Biochemist: What is the target, and where does the antibody sit?

Structural biologist: It is a DUF503 family protein from Fundicoccus ignavus, and the site spans helices and adjoining loops. Every structure and mutational effect here is inferred from a prediction, not measured.

Biochemist: The target sequence is: MVMQMFVIAVRIELIIDEAFSLKDKRSIVKSMLVKLQQKFKLSGAEVDRLDQVNAATIGLAIVANDLRYAQSVLQKAVNFIDISYPIEIISIEWLDGVGEYD

The starting Fv is: VH: EVQLVESGGGLIQPGGSLRLSCAASGFTFDDYEMSWVRQAPGKGLEWVSVIEVTGDTNYADSVKGRFTISRDNSKNTLYLQMSSLRAEDTAVYYCARQAKLALDYWGQGTMVTVSS VL: DIQMTQSPFTLSASVGDRVTITCRASQSIGSNFNWYQQKPGKAPKLLIYAATKLQSGVPSRFSGSESGTDFTLTISSLQPEDFATYYCQQSSEEPWTFGQGTKVEIK

Folding the sequences together gives this model.
């Protein structure tokens, strides 16, 4: 039996519609990350654009033993923020080859 | 088509209990946070409760400790268990879906009347 | 709790009029602000979310604007179907709160 471990990540560039202040933006981003971690059991952080009022770069990562499952979870997480928040996703970068360990 | 259909309203005496249901269809129910909002006759809208996709809940102070929001994702159904009902709880109760930090679809409402 | 102060409470207008309804938040809420329309005996309907964005299916005569904690709903040319009660609502923090409503009546 071969043990498989996958670590995969996405980098999401988004516009946060009409945040008025850095405090407002950071509150929204914190809410997103908390809910993503709780619902999807993944790791997440704001990884760039930390000082921009209307933009954020979000990194999400998961470890799993099934690649298709891991990809599905990350896609569902992206869909969740698109549903729940008045944001625009500009781009999604899948970080292929982050890790596969035997 | 998104549909939300409330049921379970009626006439109840003060101190009584009632459970409201909201049947959801036309969307992936478990991807959405869901809320109850009420409107007393001739009055404005009052947010009552939310259940998040995580299962976390929150309540308006006026109902905290007396009302319990819950959901059954396998049945696409939202619930509001109301207990220790008071005359001031008399209202139309709306089920609403959250999207874009707003309530984008509402049911038709179900009337709860709390009177002797 | 965040208080939403809506004005006017009642507004009389004629078909074709430009109608403006205002709402003020008791503290900063960013663009976490929505407008709803409610006709008698019907459920509310979302008109505008994120202060300025039109919900799908809402006519372009409706628009929202924001300045600080002041928010405005404008109907550029009032139609017969627009006679209704309008509610503002903040979604910045729970409990989510509504304004008291503005009833737009036929003159």
């Amino acid at each position: 039996m071969v043990m498989q471990m996958f670590v995969i990540a996405v980098r999401i560039e988004l516009i946060i519609d009409e945040a008025f202040s850095l405090k407002d933006k950071r509150s929204i981003v914190k809410s997103m990350l908390v809910k993503l971690q709780q619902k999807f059991k993944l790791s997440g952080a704001e990884v760039d654009r930390l000082d921009q009022v209307n933009a954020a770069t979000i990194g999400l990562a998961i470890v799993a033993n099934d690649l298709r499952y891991a990809q599905s979870v990350l896609q569902k997480a992206v869909n969740f923020i698109d549903i729940s928040y008045p944001i625009e996703i500009i781009s999604i970068e899948w970080l292929d080859g982050v890790g596969e360990y035997d | 088509e998104v549909q939300l259909v409330e049921s379970g309203g009626g006439l109840i005496q003060p101190g009584g209990s009632l459970r409201l249901s909201c049947a959801a269809s036309g969307f992936t129910f478990d991807d959405y946070e869901m809320s109850w909002v009420r409107q007393a006759p001739g009055k404005g809208l009052e947010w009552v409760s939310v259940i998040e996709v995580t299962g976390d809940t929150n309540y308006a102070d006026s109902v905290k400790g007396r009302f319990t929001i819950s959901r059954d994702n396998s049945k696409n159904t939202l619930y509001l268990q109301m207990s220790s009902l008071r005359a001031e709880d008399t209202a139309v109760y709306y089920c609403a879906r959250q999207a874009k930090l707003a309530l984008d679809y509402w049911g038709q409402g179900t009337m709860v009347t709390v009177s002797s | 709790d965040i208080q939403m102060t809506q004005s006017p409470f009642t507004l009389s207008a004629s078909v074709g009029d430009r109608v403006t309804i205002t709402c003020r938040a008791s503290q900063s809420i960013g663009s976490n602000f929505n407008w709803y329309q409610q006709k008698p005996g019907k459920a509310p309907k979302l008109l505008i979310y994120a202060a300025t964005k039109l919900q799908s299916g809402v006519p372009s005569r409706f628009s929202g604007s924001e300045s600080g904690t002041d928010f405005t709903l404008t109907i550029s040319s009032l139609q017969p179907e627009d006679f209704a009660t309008y509610y503002c609502q903040q979604s910045s923090e729970e409990p989510w709160t509504f304004g008291q409503g503005t009833k737009v009546e036929i003159k």

Structural biologist: Numbering is sequential along each chain, and residues without VH or VL belong to the target. Initially, VH acids pair with Lys35, CDR-H3 hydrogen-bonds to the backbone from Asp82 to Ser84, and VL touches Asp17, Asp24 and Pro86.

Biochemist: The first trial changes VH Asp56, which grazes Gln38, to Gln, and VL Thr52, which has no steady contact, to Ile. Is this a worse binder?

Structural biologist: No, predicted binding is about the same. VH Gln56 still grazes Gln38 and VL Ile52 finds no partner, so both seem peripheral here. The starting Fv remains the working design.

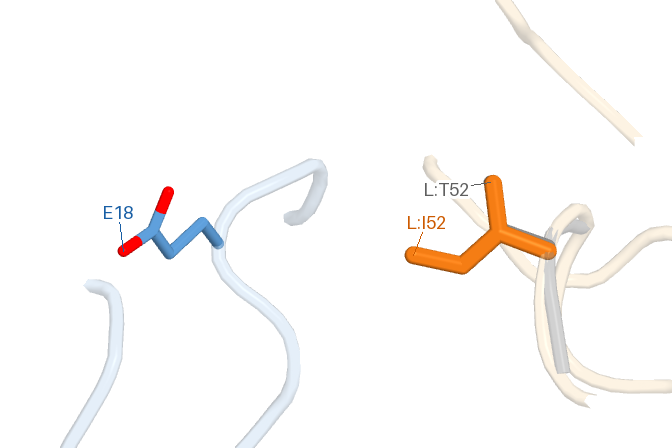
VL Thr52 to Ile near Glu18, with the old side chain gray, the new one orange and target residues blue. Dashes in these pictures mark polar contacts in a single prediction; the description keeps to bonds found in a majority of the models.

Biochemist: VH Glu33 forms a salt bridge with Lys35, and VL Ser31 brushes Asp17, Ala19 and Phe20. Would ordering VH Glu33 to Arg with VL Ser31 to His get me a better binder?

Structural biologist: No, a far worse one by prediction, with no reliable pose. Arginine facing Lys35 would turn attraction into repulsion, though the histidine may contribute.

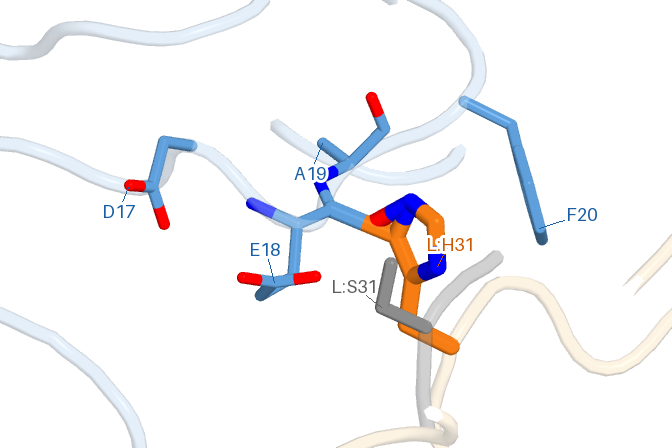
VL Ser31 to His with Asp17, Glu18, Ala19 and Phe20.

Biochemist: VH Leu101 bonds backbone to backbone with Ser84 and rests against Tyr85 and Pro86; VL Tyr49 also meets Pro86. Would VH Leu101 to Ile with VL Tyr49 to Phe loosen the hold?

Structural biologist: Yes, the modelled hold loosens greatly, and placement becomes uncertain. Isoleucine branches near the backbone and might disturb that pairing, while phenylalanine loses a hydroxyl. Either could matter.

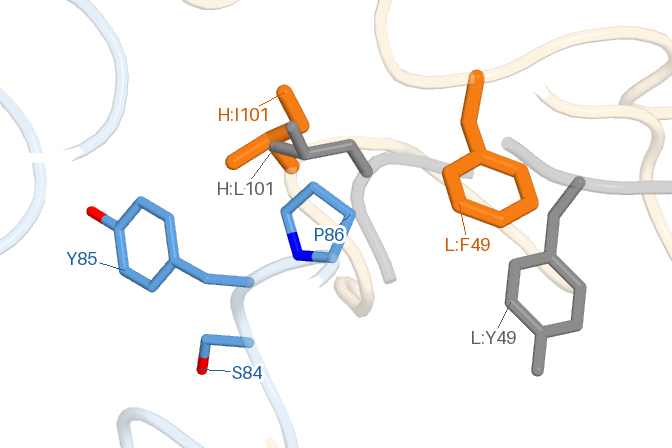
VH Leu101 to Ile and VL Tyr49 to Phe with Ser84, Tyr85 and Pro86.

Biochemist: VL Ala50 touches Pro86, and VL Lys53 pairs with Asp17. Does VL Ala50 to Arg with VL Lys53 to Tyr improve affinity?

Structural biologist: No, predicted affinity drops sharply, and no dependable pose emerges. Arginine may be too large beside Pro86, and tyrosine cannot keep the salt bridge.

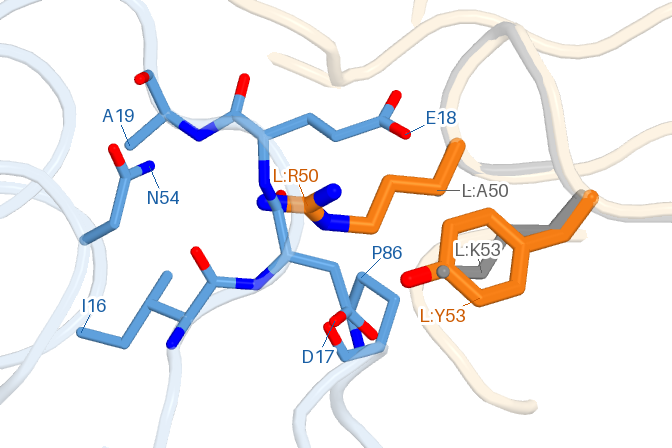
VL Ala50 to Arg and VL Lys53 to Tyr, overlaid on the earlier pose, with Asp17, Glu18 and Pro86.

Biochemist: VH Asp31 skims Phe80 and Ile83, and VH Tyr32 lies against Ile83. How do you rate VH Asp31 to Ser with VH Tyr32 to Arg?

Structural biologist: Strongly negative for predicted affinity, without a trustworthy pose. Perhaps charged arginine covers hydrophobic Ile83 poorly, but its effect cannot be separated from the serine's.

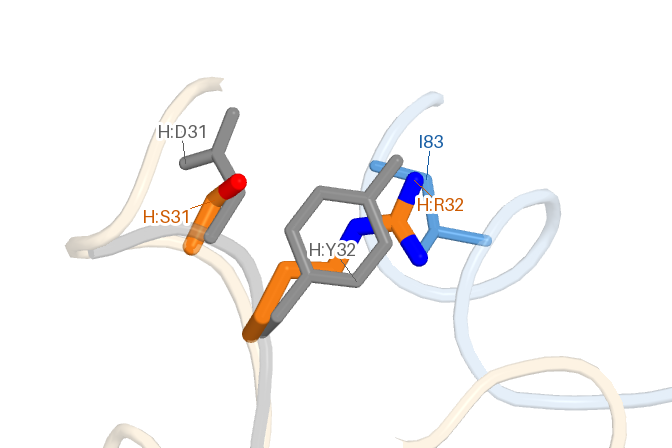
VH Asp31 to Ser and VH Tyr32 to Arg, overlaid on the earlier pose, with Ile83.

Biochemist: Take VL Ser31 to Ile and VL Thr52 to Ser, where the old residues offer only glancing contact and nothing steady, respectively. Is the binder worse?

Structural biologist: No, it is predicted to bind better and becomes the working design. VL Ile31 nestles against Glu18, Asp24 and Ile28, while VL Ser52 brushes Glu18 and Phe20. VL Ala50 and VL Lys53 now reach Glu18, and VH Thr54 meets Lys39. Isoleucine plausibly buries surface that serine leaves open, although the mutations come together.

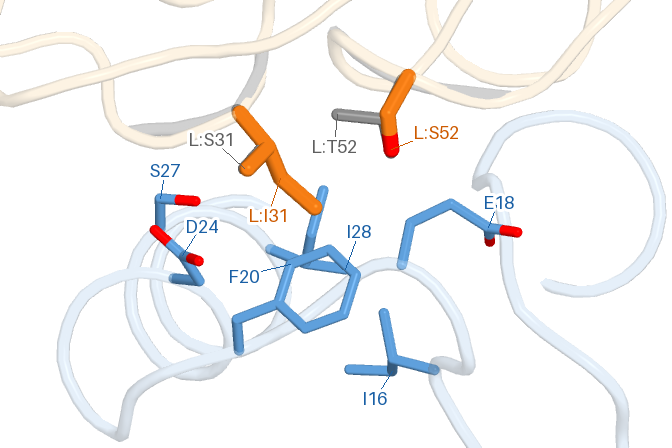
VL Ser31 to Ile and VL Thr52 to Ser with Glu18, Phe20, Asp24 and Ile28, the old binder overlaid on the new pose.

Biochemist: VH Val53 sits against Phe80, and VL Gly30 now grazes Ser27. Would VH Val53 to Pro with VL Gly30 to Asp be a better order?

Structural biologist: No, expect a much worse binder, with no settled pose. Proline could distort CDR-H2, and the aspartate might be repelled by Asp24.

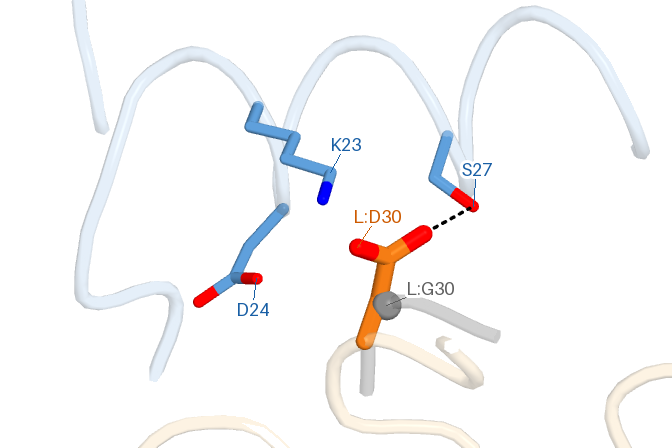
VL Gly30 to Asp with Lys23, Asp24 and Ser27.

Biochemist: VH Lys100 hydrogen-bonds to the backbone of Asp82, Ile83 and Ser84 and touches Pro86; VL Lys53 lies against Glu18. Does VH Lys100 to Ser with VL Lys53 to His loosen the hold?

Structural biologist: Yes, it loosens in the prediction. VH Ser100 keeps the main-chain pairing and Pro86 contact but loses the Asp82 bond, probably being too short. VL His53 gains a hydrogen bond to Glu18, though the pair sheds positive charge near acids.

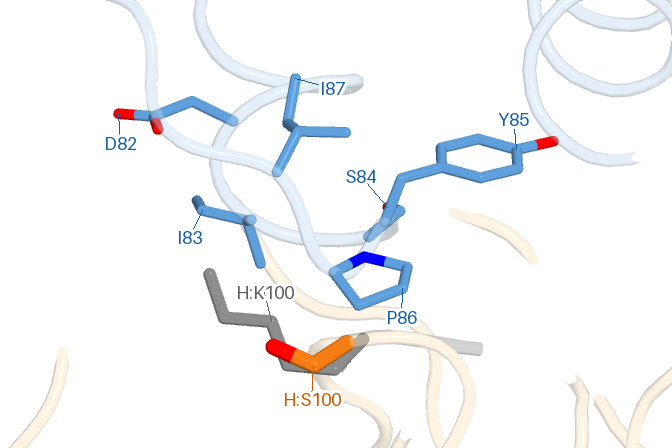
VH Lys100 to Ser with Asp82 through Ile87.

Biochemist: From those same contacts, does VH Lys100 to Arg improve affinity when paired with VL Gly30, beside Ser27, to Glu?

Structural biologist: No, computed affinity falls. VH Arg100 keeps the lysine's contacts and VL Glu30 adds a hydrogen bond to Ser27, so contacts don't explain it. An acid near Asp24 is again a possible cost.

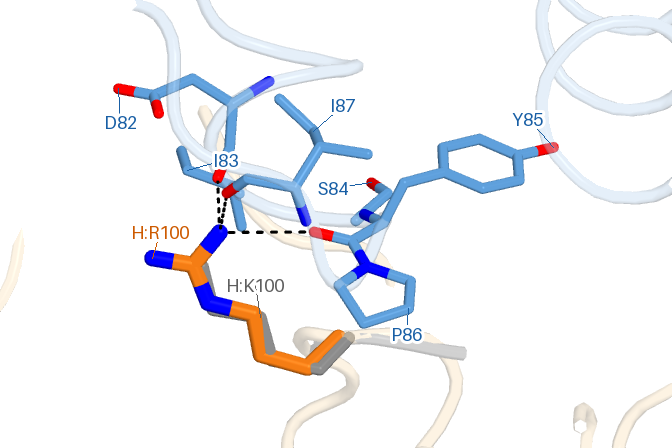
VH Lys100 to Arg with Asp82 through Ile87.

Biochemist: Rate VH Lys100 to Tyr with VH Leu101 to Met, the two residues lying along Asp82 to Pro86.

Structural biologist: Very negative for affinity, the prediction says. VH Met101 keeps the leucine's contacts, but VH Tyr100 loses Asp82 and Pro86. VL Ile31 leaves Asp24 and VL Ala50 leaves Glu18, while VL Lys53 regains Asp17. The new side chains may shift the whole fit.

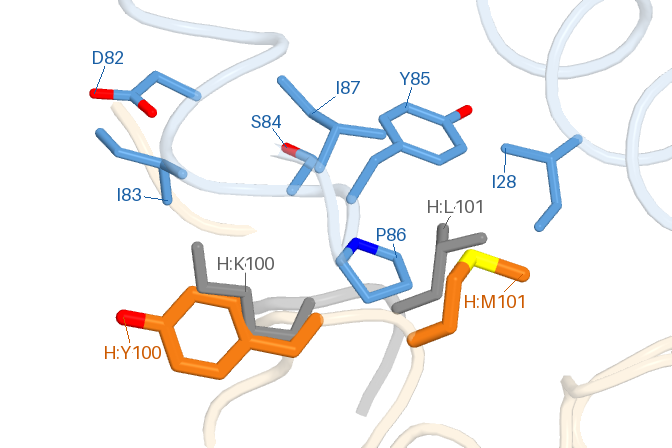
VH Lys100 to Tyr and VH Leu101 to Met with Ile28 and Asp82 through Ile87.

Biochemist: VH Asp31 now rests on Ile83, and VL Ala50 on Glu18 and Pro86. Is the binder worse after VH Asp31 to Gly and VL Ala50 to Val?

Structural biologist: No, modelled binding is better, and both mutations enter the working design. VH Gly31 only skims Ile83, and VL Val50 keeps the same partners. VH Val53 gains Phe40, and a salt bridge to Lys39 passes from VH Glu33 to VH Asp56. Removing an acid from beside Ile83 may let VH settle, but neither mutation is isolated.

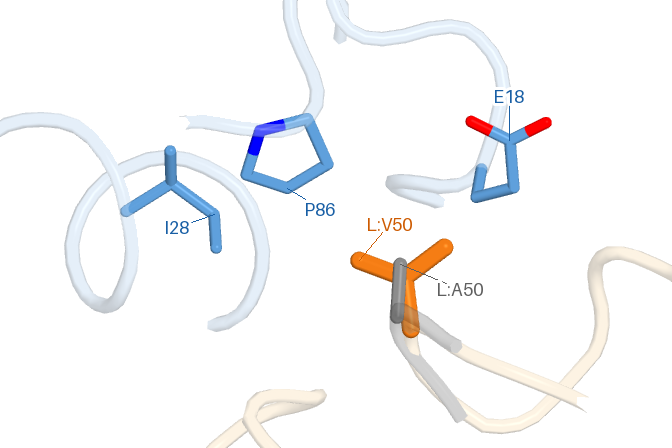
VL Ala50 to Val with Glu18, Ile28 and Pro86.

Biochemist: VH Glu52 bridges Lys35 and Lys39, and VH Leu101 covers Tyr85 and Pro86. Would ordering VH Glu52 to Gln with VH Leu101 to Arg give a better binder?

Structural biologist: No, a worse one is predicted. VH Gln52 touches both lysines but forms no salt bridges. VH Arg101 hydrogen-bonds to the target's Ser31 and Tyr85, yet leaves Pro86 and brings positive charge near Lys35. Both mutations seem to spoil the charge match.

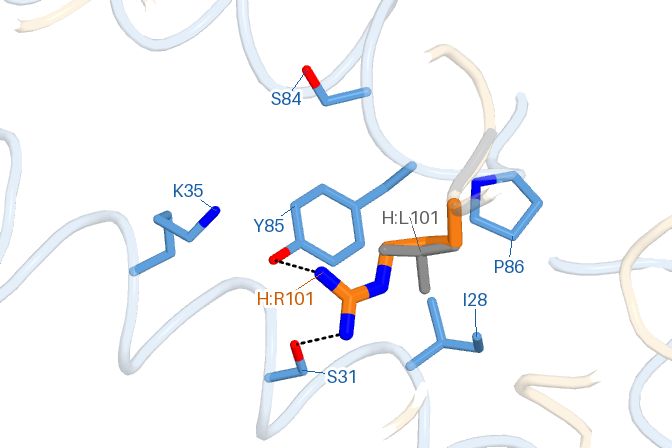
VH Leu101 to Arg with target Ser31, Lys35, Tyr85 and Pro86.

Biochemist: VH Tyr32 contacts Ile83, and VH Thr54 contacts Lys39 and Phe40. Would you expect VH Tyr32 to Trp with VH Thr54 to Asn to loosen the hold?

Structural biologist: Yes, I expect it to loosen greatly. VH Trp32 still meets Ile83, but VH Asn54 and VH Val53 both lose Phe40, and VH Glu33 switches from Lys35 to Lys39. Threonine's methyl may suit Phe40 better, or the larger ring may displace VH.

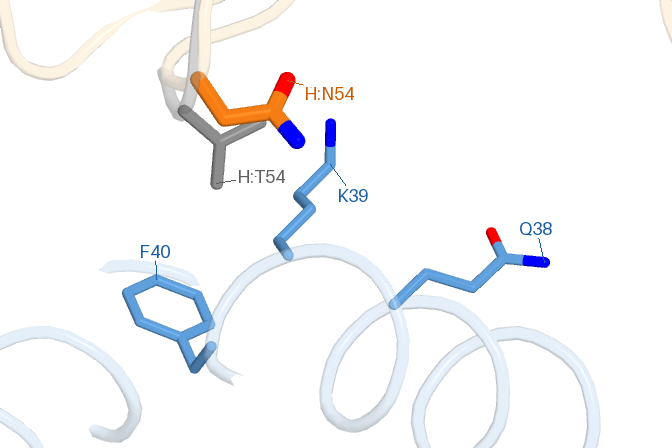
VH Thr54 to Asn with Gln38, Lys39 and Phe40.

Biochemist: VH Glu33 pairs with Lys35 and touches Phe80, while VL Asn32 hydrogen-bonds to Ser27's backbone. Does VH Glu33 to Pro with VL Asn32 to His raise affinity?

Structural biologist: No, predicted affinity declines. VL His32 bonds to Ser27 and touches Ile28, but VH Pro33 merely brushes Phe80 and Ser84. VH Glu52 also loses its bridge to Lys39, and VL Ser28 its bond to Lys23. Weaker lysine pairing is a likely cost.

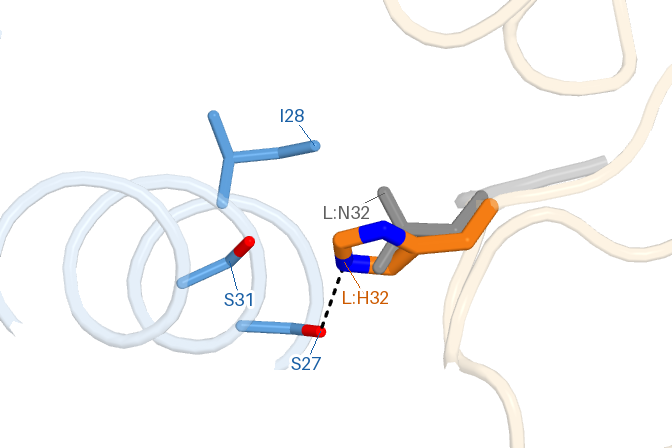
VL Asn32 to His with target Ser27, Ile28 and Ser31.

Biochemist: VH Leu103 has no steady target contact, and VL Val50 meets Glu18 and Pro86. What is your rating for VH Leu103 to Phe with VL Val50 to Ala?

Structural biologist: Positive for computed affinity, making this the working design. VH Phe103 also stays off the target, VL Ala50 keeps both partners, and VL Lys53 loses a salt bridge to Glu18. The contacts don't account for the gain; phenylalanine might support CDR-H3 from within.

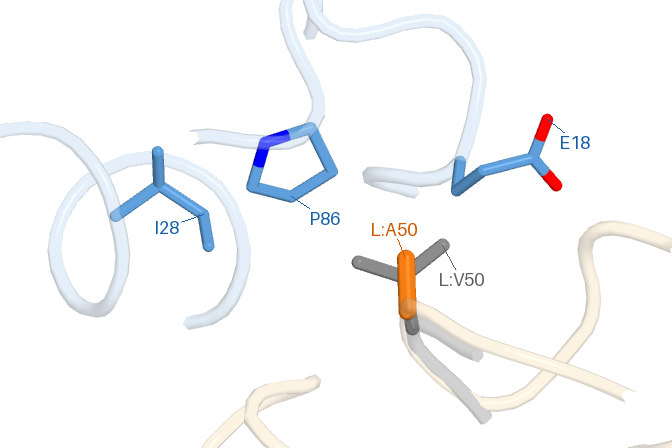
VL Val50 to Ala with Glu18, Ile28 and Pro86.

Biochemist: VH Leu101 still covers Tyr85 and Pro86, and VL Ile31 meets Glu18, Asp24 and Ile28. Is binding worse after VH Leu101 to Met with VL Ile31 to Ser?

Structural biologist: Yes, far worse in the prediction. VH Met101 keeps its partners, while VL Ser31 bonds to Glu18's backbone but loses Asp24 and Ile28. CDR-H2 leaves Phe40, and VH Glu33 trades Lys35 for Lys39. Lost isoleucine packing is plausible, but methionine features in both this setback and an earlier one.

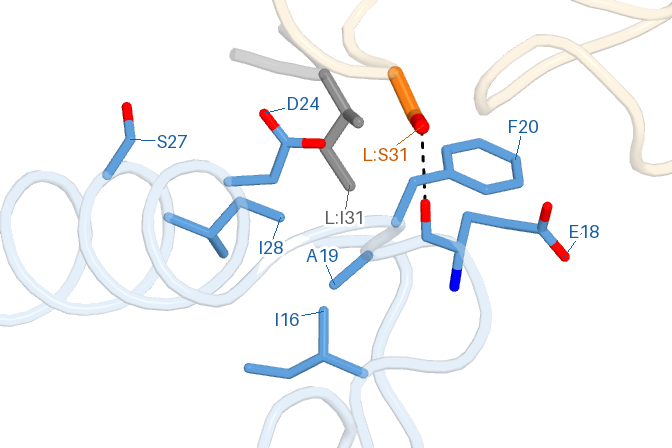
VL Ile31 to Ser with Glu18, Phe20, Asp24 and Ile28.

Biochemist: Which design comes out best?

Structural biologist: The one carrying VH Asp31 to Gly, VH Leu103 to Phe, VL Ser31 to Ile and VL Thr52 to Ser. It is predicted to bind far better than the start, with a confidently modelled interface. Its sequence is: VH: EVQLVESGGGLIQPGGSLRLSCAASGFTFDGYEMSWVRQAPGKGLEWVSVIEVTGDTNYADSVKGRFTISRDNSKNTLYLQMSSLRAEDTAVYYCARQAKLAFDYWGQGTMVTVSS VL: DIQMTQSPFTLSASVGDRVTITCRASQSIGINFNWYQQKPGKAPKLLIYAASKLQSGVPSRFSGSESGTDFTLTISSLQPEDFATYYCQQSSEEPWTFGQGTKVEIK

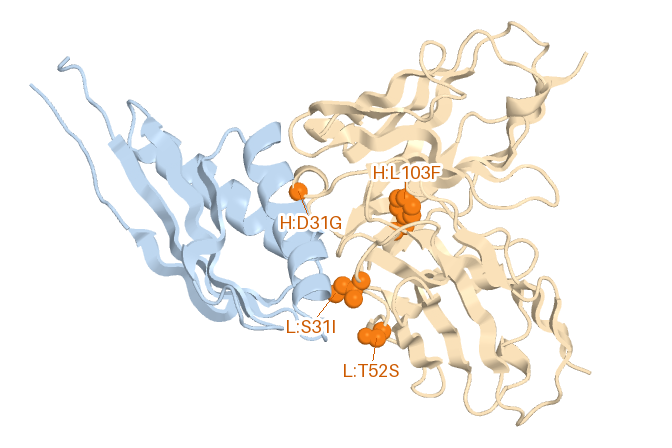
The final complex, with the target pale blue, the binder pale orange and side chains differing from the start as orange spheres.

Biochemist: So what does this target want?

Structural biologist: Since mutations come in pairs, individual preferences are inferences. The predictions favor acids at VH Glu33, VH Glu52 and VH Asp56 facing Lys35 and Lys39, with compact VH Val53 and VH Thr54 against Phe40, and VH Tyr32 on Ile83. They favor VH Lys100 and VH Leu101 pairing with the backbone around Ser84, and VL Tyr49 and a small residue like VL Ala50 beside Pro86. Hydrophobic VL Ile31 suits the patch at Ile28.

They argue against positive charge near Lys35, acids replacing VL Gly30, prolines at these VH contacts, and even conservative changes to VH Lys100 or VH Leu101. An extra hydrogen bond is not enough when packing or charge pairing is lost elsewhere.